Biochemist: A tyrosine stands out on one helix of our target, a phage anti-repressor protein, in a site rich in phenylalanines. The binder is a nanobody, numbered sequentially rather than by an antibody scheme.

Target: MENQLMFNFEGESVRTVVKDNQTYFVGNEVAKILGYSNYRNAINNHAEDEDKLRTQIRYAGQLRNVTLINESGLYSLIFSSKLE

Starting nanobody: EVQLVESGGGLVQPGGSLRLSCAASGSIFSYIIPAWYRQAPGKGRELVAGIRAGGDTKYADSVKGRFTISRDNAKNTLYLQMNSLRPEDTAVYYCAFFLLHRALGRLIRYWGQGTLVTVSS

Predicted structure:
């Protein structure tokens, strides 16, 4: 079971998973915090395939399908987001 | 604490050039992901250019081929070379730095105060 930690970004929390000594972020949660209206489209349009990992992680005892993004994918979403 | 100071803005004629600088105070410049954003009057702040951790650059379509982002780690300075300037490039330009602080579990964004670029005939 991969370790899950919470990262804070501007007052909001994002789940992270450490795998193979790399930190991954739950992509939908990043997209939500950054204000994207369609989380799947944001990830597909802005994160490269090599920056994504589809997997299951455990939420409150349930396995859920998620797309993880690495640090590079995180910055791609940040760079493309609308800022206020 | 990191502070960012932009300079190099000013008034320039269409077709002219400017070079913006962003000096970072603090000891963490080599660990951050830098970018330039701009905000035109009455508009939101938009990405102009960024450098990812792997060194890859990203540009807004509206500036590709005209603007070049670069960094000098020895001087803790980020640059934006702006050539072939157009009136629509008129905006306040901001440098931004992003730091993924793994030990504290935080993603931190730093902004400069902005430098005004005006392109008019």
């Amino acid at each position: 079971m991969e370790n899950q930690l919470m990262f804070n970004f501007e007052g909001e929390s994002v789940r992270t998973v450490v795998k193979d000594n790399q930190t991954y972020f739950v992509g939908n949660e990043v997209a939500k915090i950054l204000g994207y209206s369609n989380y799947r489209n944001a990830i597909n349009n802005h994160a490269e395939d090599e920056d994504k990992l589809r997997t299951q992680i455990r939420y409150a005892g349930q396995l859920r399908n998620v797309t993880l993004i690495n640090e590079s994918g995180l910055y791609s979403l940040i760079f493309s987001s609308k800022l206020e | 604490e990191v502070q960012l100071v932009e300079s190099g803005g000013g008034l320039v004629q269409p077709g002219g050039s400017l070079r913006l600088s962003c000096a970072a105070s603090g000891s963490i410049f080599s660990y951050i992901i830098p970018a330039w954003y701009r905000q035109a009057p009455g508009k939101g702040r938009e990405l102009v250019a960024g450098i990812r951790a792997g060194g890859d650059t990203k540009y807004a379509d509206s500036v590709k081929g005209r603007f070049t982002i670069s960094r000098d780690n020895a001087k803790n300075t980020l640059y934006l070379q702006m050539n072939s300037l157009r009136p629509e490039d008129t905006a306040v330009y901001y440098c931004a730095f992003f730091l993924l602080h793994r030990a504290l579990g935080r993603l931190i964004r730093y902004w400069g105060q902005g430098t005004l670029v005006t392109v008019s005939s």

Structural biologist: All the structures and outcomes here are computed, so they are plausible but untested by measurement.

Biochemist: What does Ile32Leu do in the binder's CDR1?

Structural biologist: It outperforms the start in silico and becomes the working design. The start has no reliable pose, and Leu32 makes no consistent target contact, so contacts don't explain the gain.

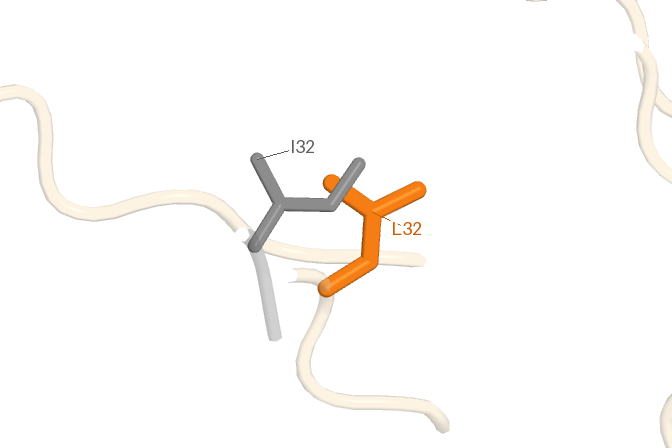
Ile32Leu, with the old side chain gray and the new orange; target residues, blue in close-ups, are too distant to appear. In every panel, a dashed line is a polar contact in that particular model; the description keeps to bonds found in a majority of the models.

Biochemist: And Arg109Pro, in CDR3?

Structural biologist: Predicted affinity is about the same, so Arg109 stays. Arginine forms a salt bridge with target Glu10, whereas proline rests against target Glu12 and Ile33 in a different pose, which clouds the bridge's value.

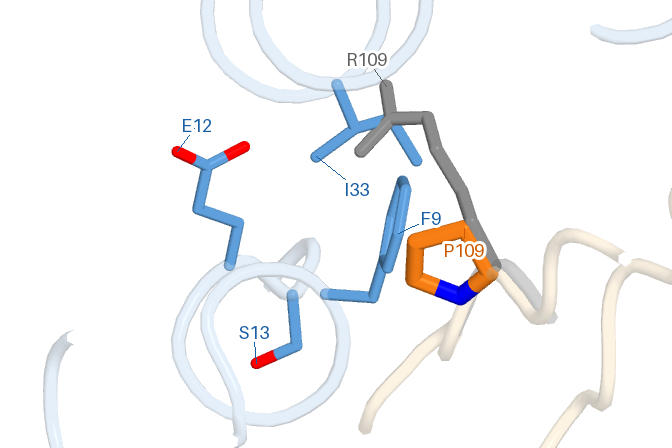
Arg109Pro near target Phe9, Glu12, Ser13 and Ile33, with the old binder overlaid on the new pose.

Biochemist: What about Leu100Lys + Arg106Thr, both in CDR3?

Structural biologist: The pair is computed to be very unfavorable, leaving no reliable pose. Leu100 lies against target Phe7 and Glu71, its backbone hydrogen-bonding to Tyr75, while Arg106 only grazes target Phe7 and Asn8. Lysine may be costly to bury there, but the effects can't be separated.

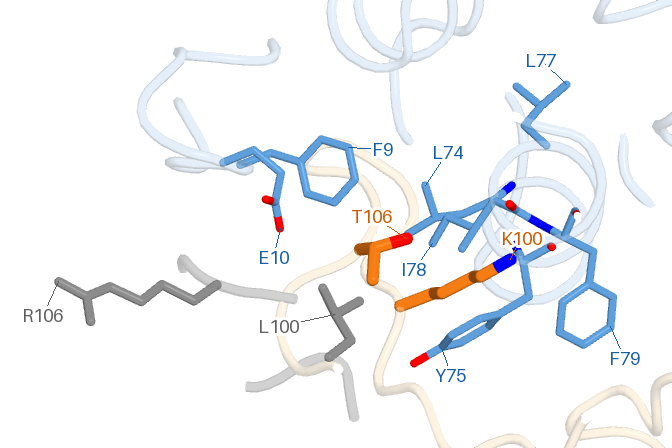
Leu100Lys + Arg106Thr overlaid on the earlier pose, near target Phe9, Glu10, Tyr75 and Phe79.

Biochemist: Leu99Lys + Leu100Tyr, in the same loop?

Structural biologist: This design underperforms badly in silico, with no dependable pose. Leu99 only brushes target Tyr75, so I suspect the more engaged position 100, where tyrosine may be too bulky.

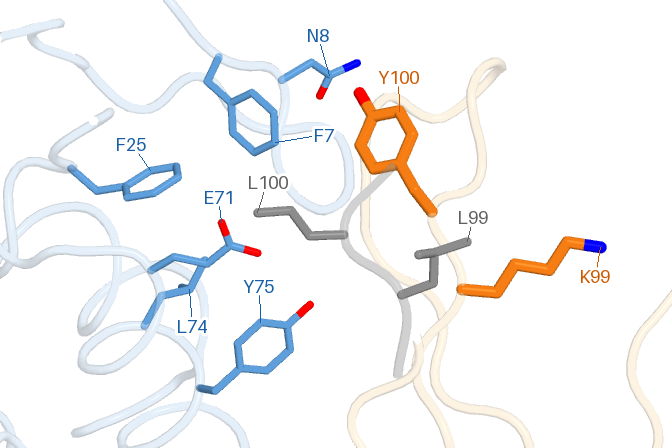
Leu99Lys + Leu100Tyr overlaid on the earlier pose, near target Phe7, Phe25, Glu71 and Tyr75.

Biochemist: What does Leu99Asp do alone?

Structural biologist: It is computed to be neutral and isn't kept. The faint contact with target Tyr75 disappears, suggesting that this side chain contributes little.

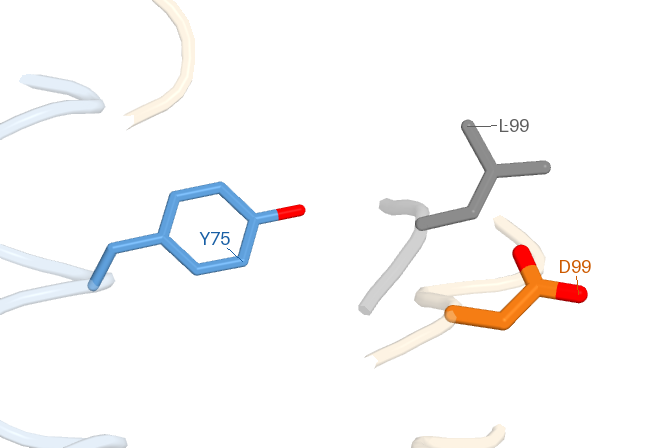
Leu99Asp beside target Tyr75.

Biochemist: How about Ile33Leu + Lys58Tyr, in CDR1 and CDR2?

Structural biologist: They are expected to hurt. Ile33 sits against target Tyr75 and Phe79, and Lys58 against Phe79. Reshaping both may spoil the fit to those rings, but the variant has no clear pose to inspect.

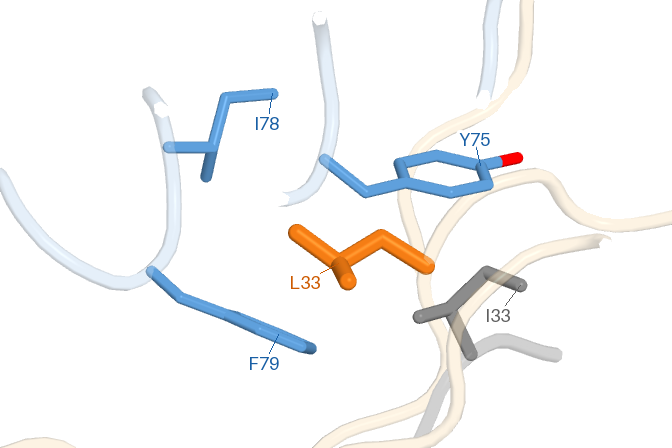
Ile33Leu near target Tyr75, Ile78 and Phe79.

Biochemist: And Gly50Tyr + Leu107Arg, in CDR2 and CDR3?

Structural biologist: Predicted affinity is far lower, and the pose becomes uncertain. Gly50 skims target Phe79, while Leu107 nestles against target Phe9 and Ile78 with a backbone hydrogen bond to Glu10. Arginine probably suits that greasy patch poorly, though the tyrosine may also cost something.

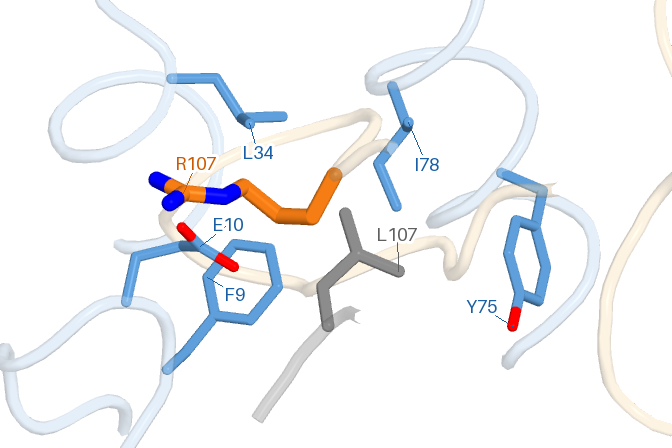
Leu107Arg overlaid on the earlier pose, near target Phe9, Glu10, Tyr75 and Ile78.

Biochemist: What of Gly54Ser in CDR2 with Leu104Arg in CDR3?

Structural biologist: Gly54Ser + Leu104Arg underperforms in silico, without a convincing pose. Gly54 has no consistent contact and Leu104 hardly reaches target Asn8, so the interface offers no explanation.

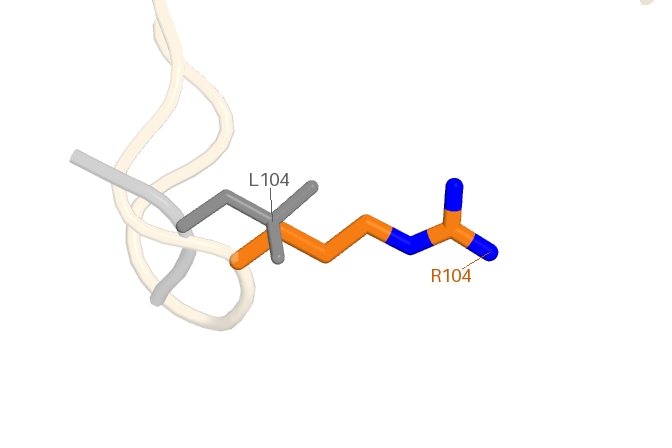
Leu104Arg overlaid on the earlier pose, with no target residue near enough to draw.

Biochemist: Ile33Val + Gly105Gln, in CDR1 and CDR3?

Structural biologist: These are computed to be favorable and join the working design. Val33 keeps target Tyr75 but gives up Phe79. Where Gly105 merely skirts the target's strand, Gln105 lies against Leu5 and Phe7 and bonds backbone to backbone with Asn8, plausibly anchoring the loop. Binder Arg52 trades its salt bridge with target Asp51 for a hydrogen bond to Ser72 and contact with Tyr75, and binder Arg45 reaches target Leu83. Neither change can take sole credit.

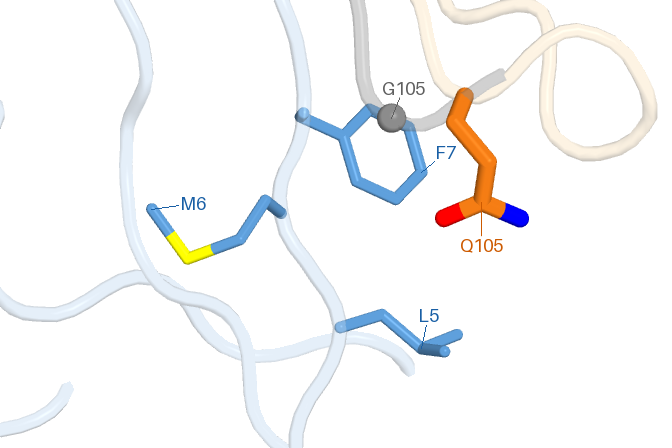
Gly105Gln beside target Leu5, Met6 and Phe7, with the old binder overlaid on the new pose.

Biochemist: What about Leu100His + Arg102Leu, in CDR3?

Structural biologist: They are expected to hurt greatly, and no reliable pose remains. Leu100 now fits against target Phe7, Phe25 and Glu71, and Arg102 hydrogen-bonds to target Thr23. The pair puts a polar ring in a largely hydrophobic spot and removes a hydrogen-bond donor; either could matter.

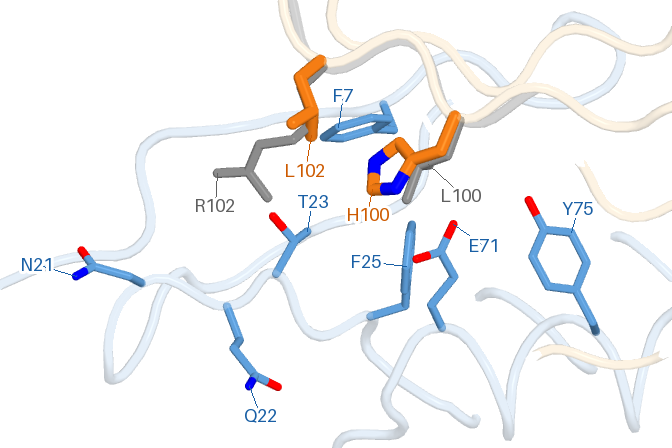
Leu100His + Arg102Leu near target Phe7, Thr23, Phe25 and Glu71.

Biochemist: And Phe98Val + Arg109Lys, also in CDR3?

Structural biologist: Predicted affinity falls sharply, with no trustworthy pose. Phe98 covers target Tyr75, Ile78 and Phe79, which valine is probably too small to do. Arg109 contacts target Phe9 and pairs with Glu10; lysine retains the charge but has less reach.

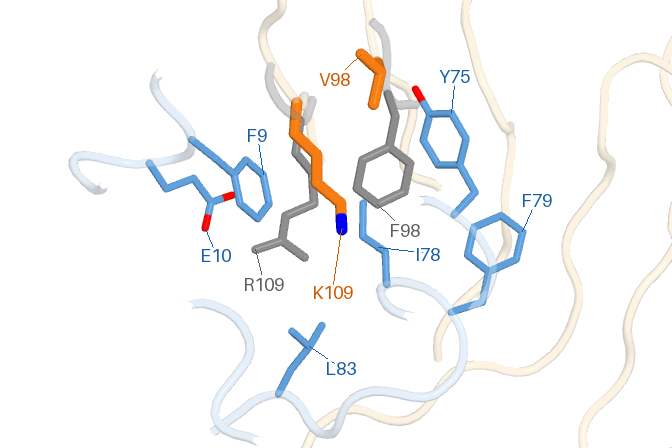
Phe98Val + Arg109Lys overlaid on the earlier pose, near target Phe9, Glu10, Tyr75, Ile78 and Phe79.

Biochemist: Arg52Lys + Leu107Ile, in CDR2 and CDR3?

Structural biologist: This pair outperforms the working design in silico and is carried forward. Like arginine, Lys52 hydrogen-bonds to target Ser72 and Ser76 and leans on Tyr75 and Phe79. Ile107 keeps leucine's backbone bond to target Asn8 and its contacts with Phe9 and Leu74, exchanging Tyr75 for Phe25. The fit may be snugger, although binder Arg102 loses target Thr23 and Arg109 loses Phe9.

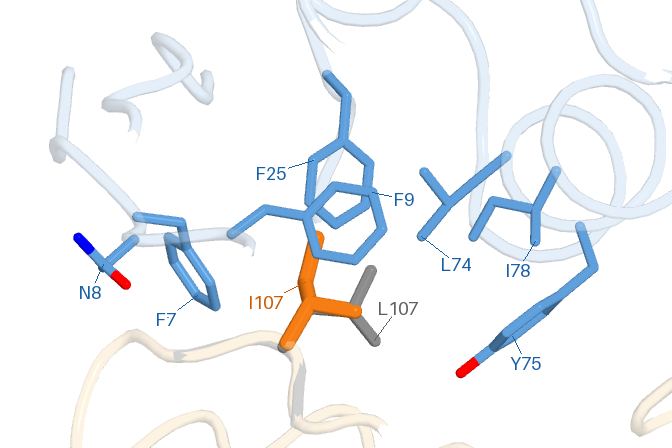
Leu107Ile among target Asn8, Phe9, Phe25, Leu74 and Tyr75.

Biochemist: How does Phe98Pro + Leu100Ile fare in CDR3?

Structural biologist: It is computed to be strongly unfavorable. Pro98 keeps target Tyr75 and Ile78 but loses Phe79, while Ile100 leaves target Phe7 and gains Leu74 and Tyr75. Binder Ala35 also loses target Phe79, and framework Tyr37 and Arg45 lose contacts with Leu83, suggesting that this flank loosens.

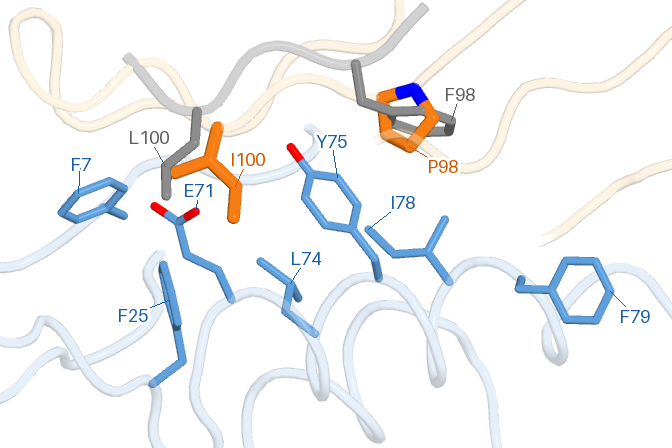
Phe98Pro + Leu100Ile near target Phe7, Phe25, Tyr75, Ile78 and Phe79.

Biochemist: Gly50Tyr + Ala53Pro, within CDR2?

Structural biologist: Predicted affinity is lower. Both positions go from glancing to closer contact, Tyr50 with target Phe79 and Pro53 with Glu71 and Tyr75. However, binder Lys52 loses target Tyr75 and its bond to Ser76, and Arg45 loses a backbone bond to Leu83. The added bulk may displace more useful interactions.

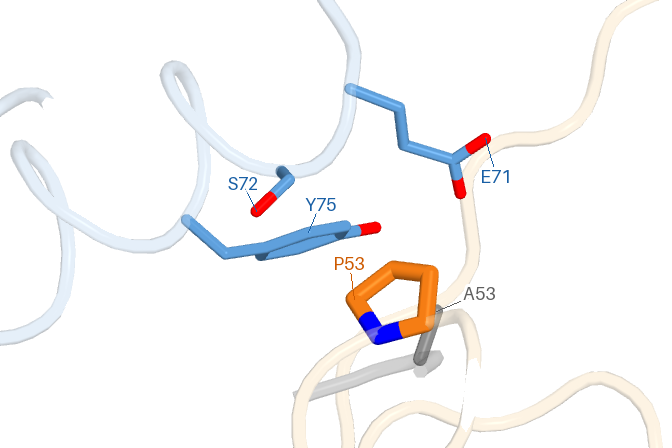
Ala53Pro near target Glu71, Ser72 and Tyr75.

Biochemist: And Ile51Met + Phe98Tyr, in CDR2 and CDR3?

Structural biologist: They are expected to help, and both enter the working design. Tyr98 preserves the aromatic cover over target Tyr75, Ile78 and Phe79, while Met51, like isoleucine, only grazes Phe79. Binder Lys52 gains a bond to the backbone of target Ser72, and Lys58 reaches Ser80, so the benefit may be indirect.

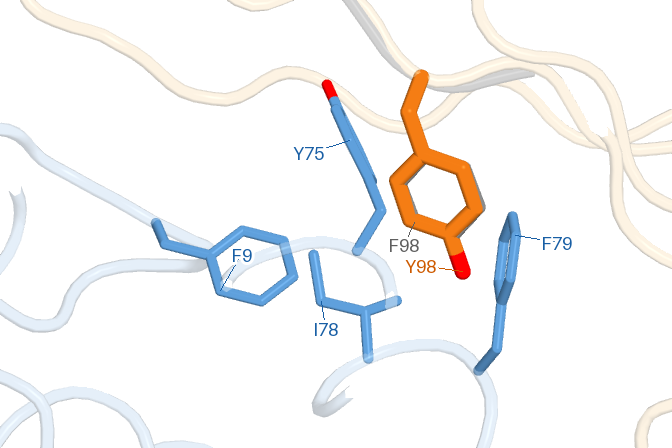
Phe98Tyr beside target Phe9, Tyr75, Ile78 and Phe79.

Biochemist: What about His101Trp + Arg102Tyr, in CDR3?

Structural biologist: That design underperforms in silico. Trp101, like histidine, scarcely meets target Phe7. Arg102 here hydrogen-bonds to target Thr23 and forms a salt bridge with Glu71; tyrosine touches Phe7 and Thr23 but offers Glu71 only an uncharged hydrogen bond. Losing the charge may matter, and binder Lys58 and Ile107 also lose target Ser80 and Phe25, respectively.

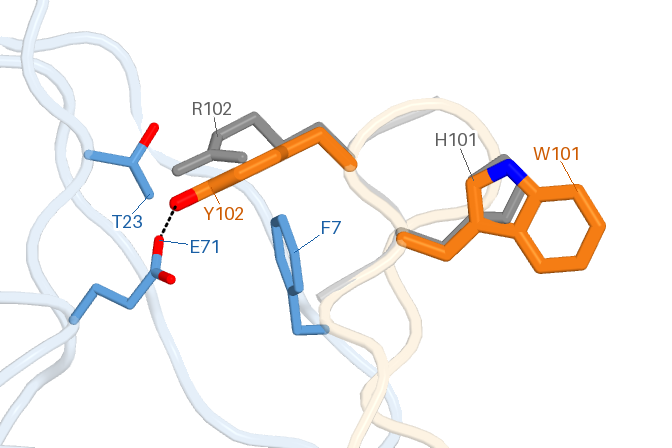
His101Trp + Arg102Tyr near target Phe7, Thr23 and Glu71.

Biochemist: Which design comes out best overall?

Structural biologist: The one carrying Ile32Leu + Ile33Val + Ile51Met + Arg52Lys + Phe98Tyr + Gly105Gln + Leu107Ile. It far outperforms the start in silico, with moderate confidence in its interface.

Its sequence: EVQLVESGGGLVQPGGSLRLSCAASGSIFSYLVPAWYRQAPGKGRELVAGMKAGGDTKYADSVKGRFTISRDNAKNTLYLQMNSLRPEDTAVYYCAFYLLHRALQRIIRYWGQGTLVTVSS

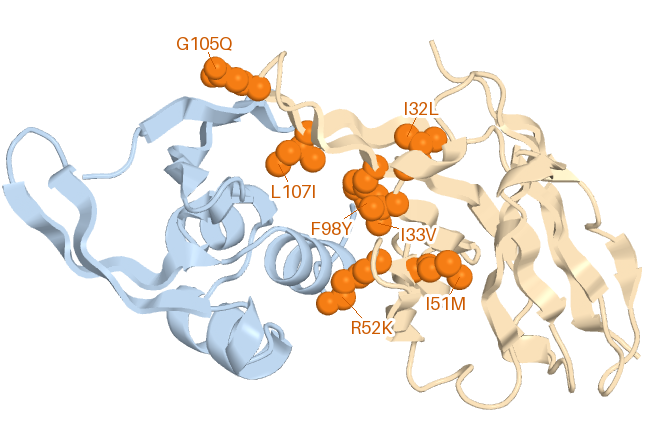
The final complex, target pale blue and binder pale orange, with side chains that differ from the start as orange spheres.

Biochemist: So what does this target want?

Structural biologist: The predictions favor an aromatic residue at binder position 98 over target Tyr75, Ile78 and Phe79, leucine at 100 against Phe7 and Phe25, and a branched hydrophobic residue at 107 against Phe9, Phe25 and Leu74. Binder Gln105 and Ile107 hold the target's strand through backbone bonds to Asn8, while Val33 rests on Tyr75 and framework Tyr37, Arg45 and Trp111 surround Leu83.

Around that core, they favor long, positively charged binder residues: Lys52 for target Ser72 and Ser76, Arg102 for Glu71 and Thr23, and, less certainly, Arg109 for Glu10. They disfavor shrinking binder position 98, replacing Leu100, charging 107 or crowding 50 and 53, though each warning rests on paired changes.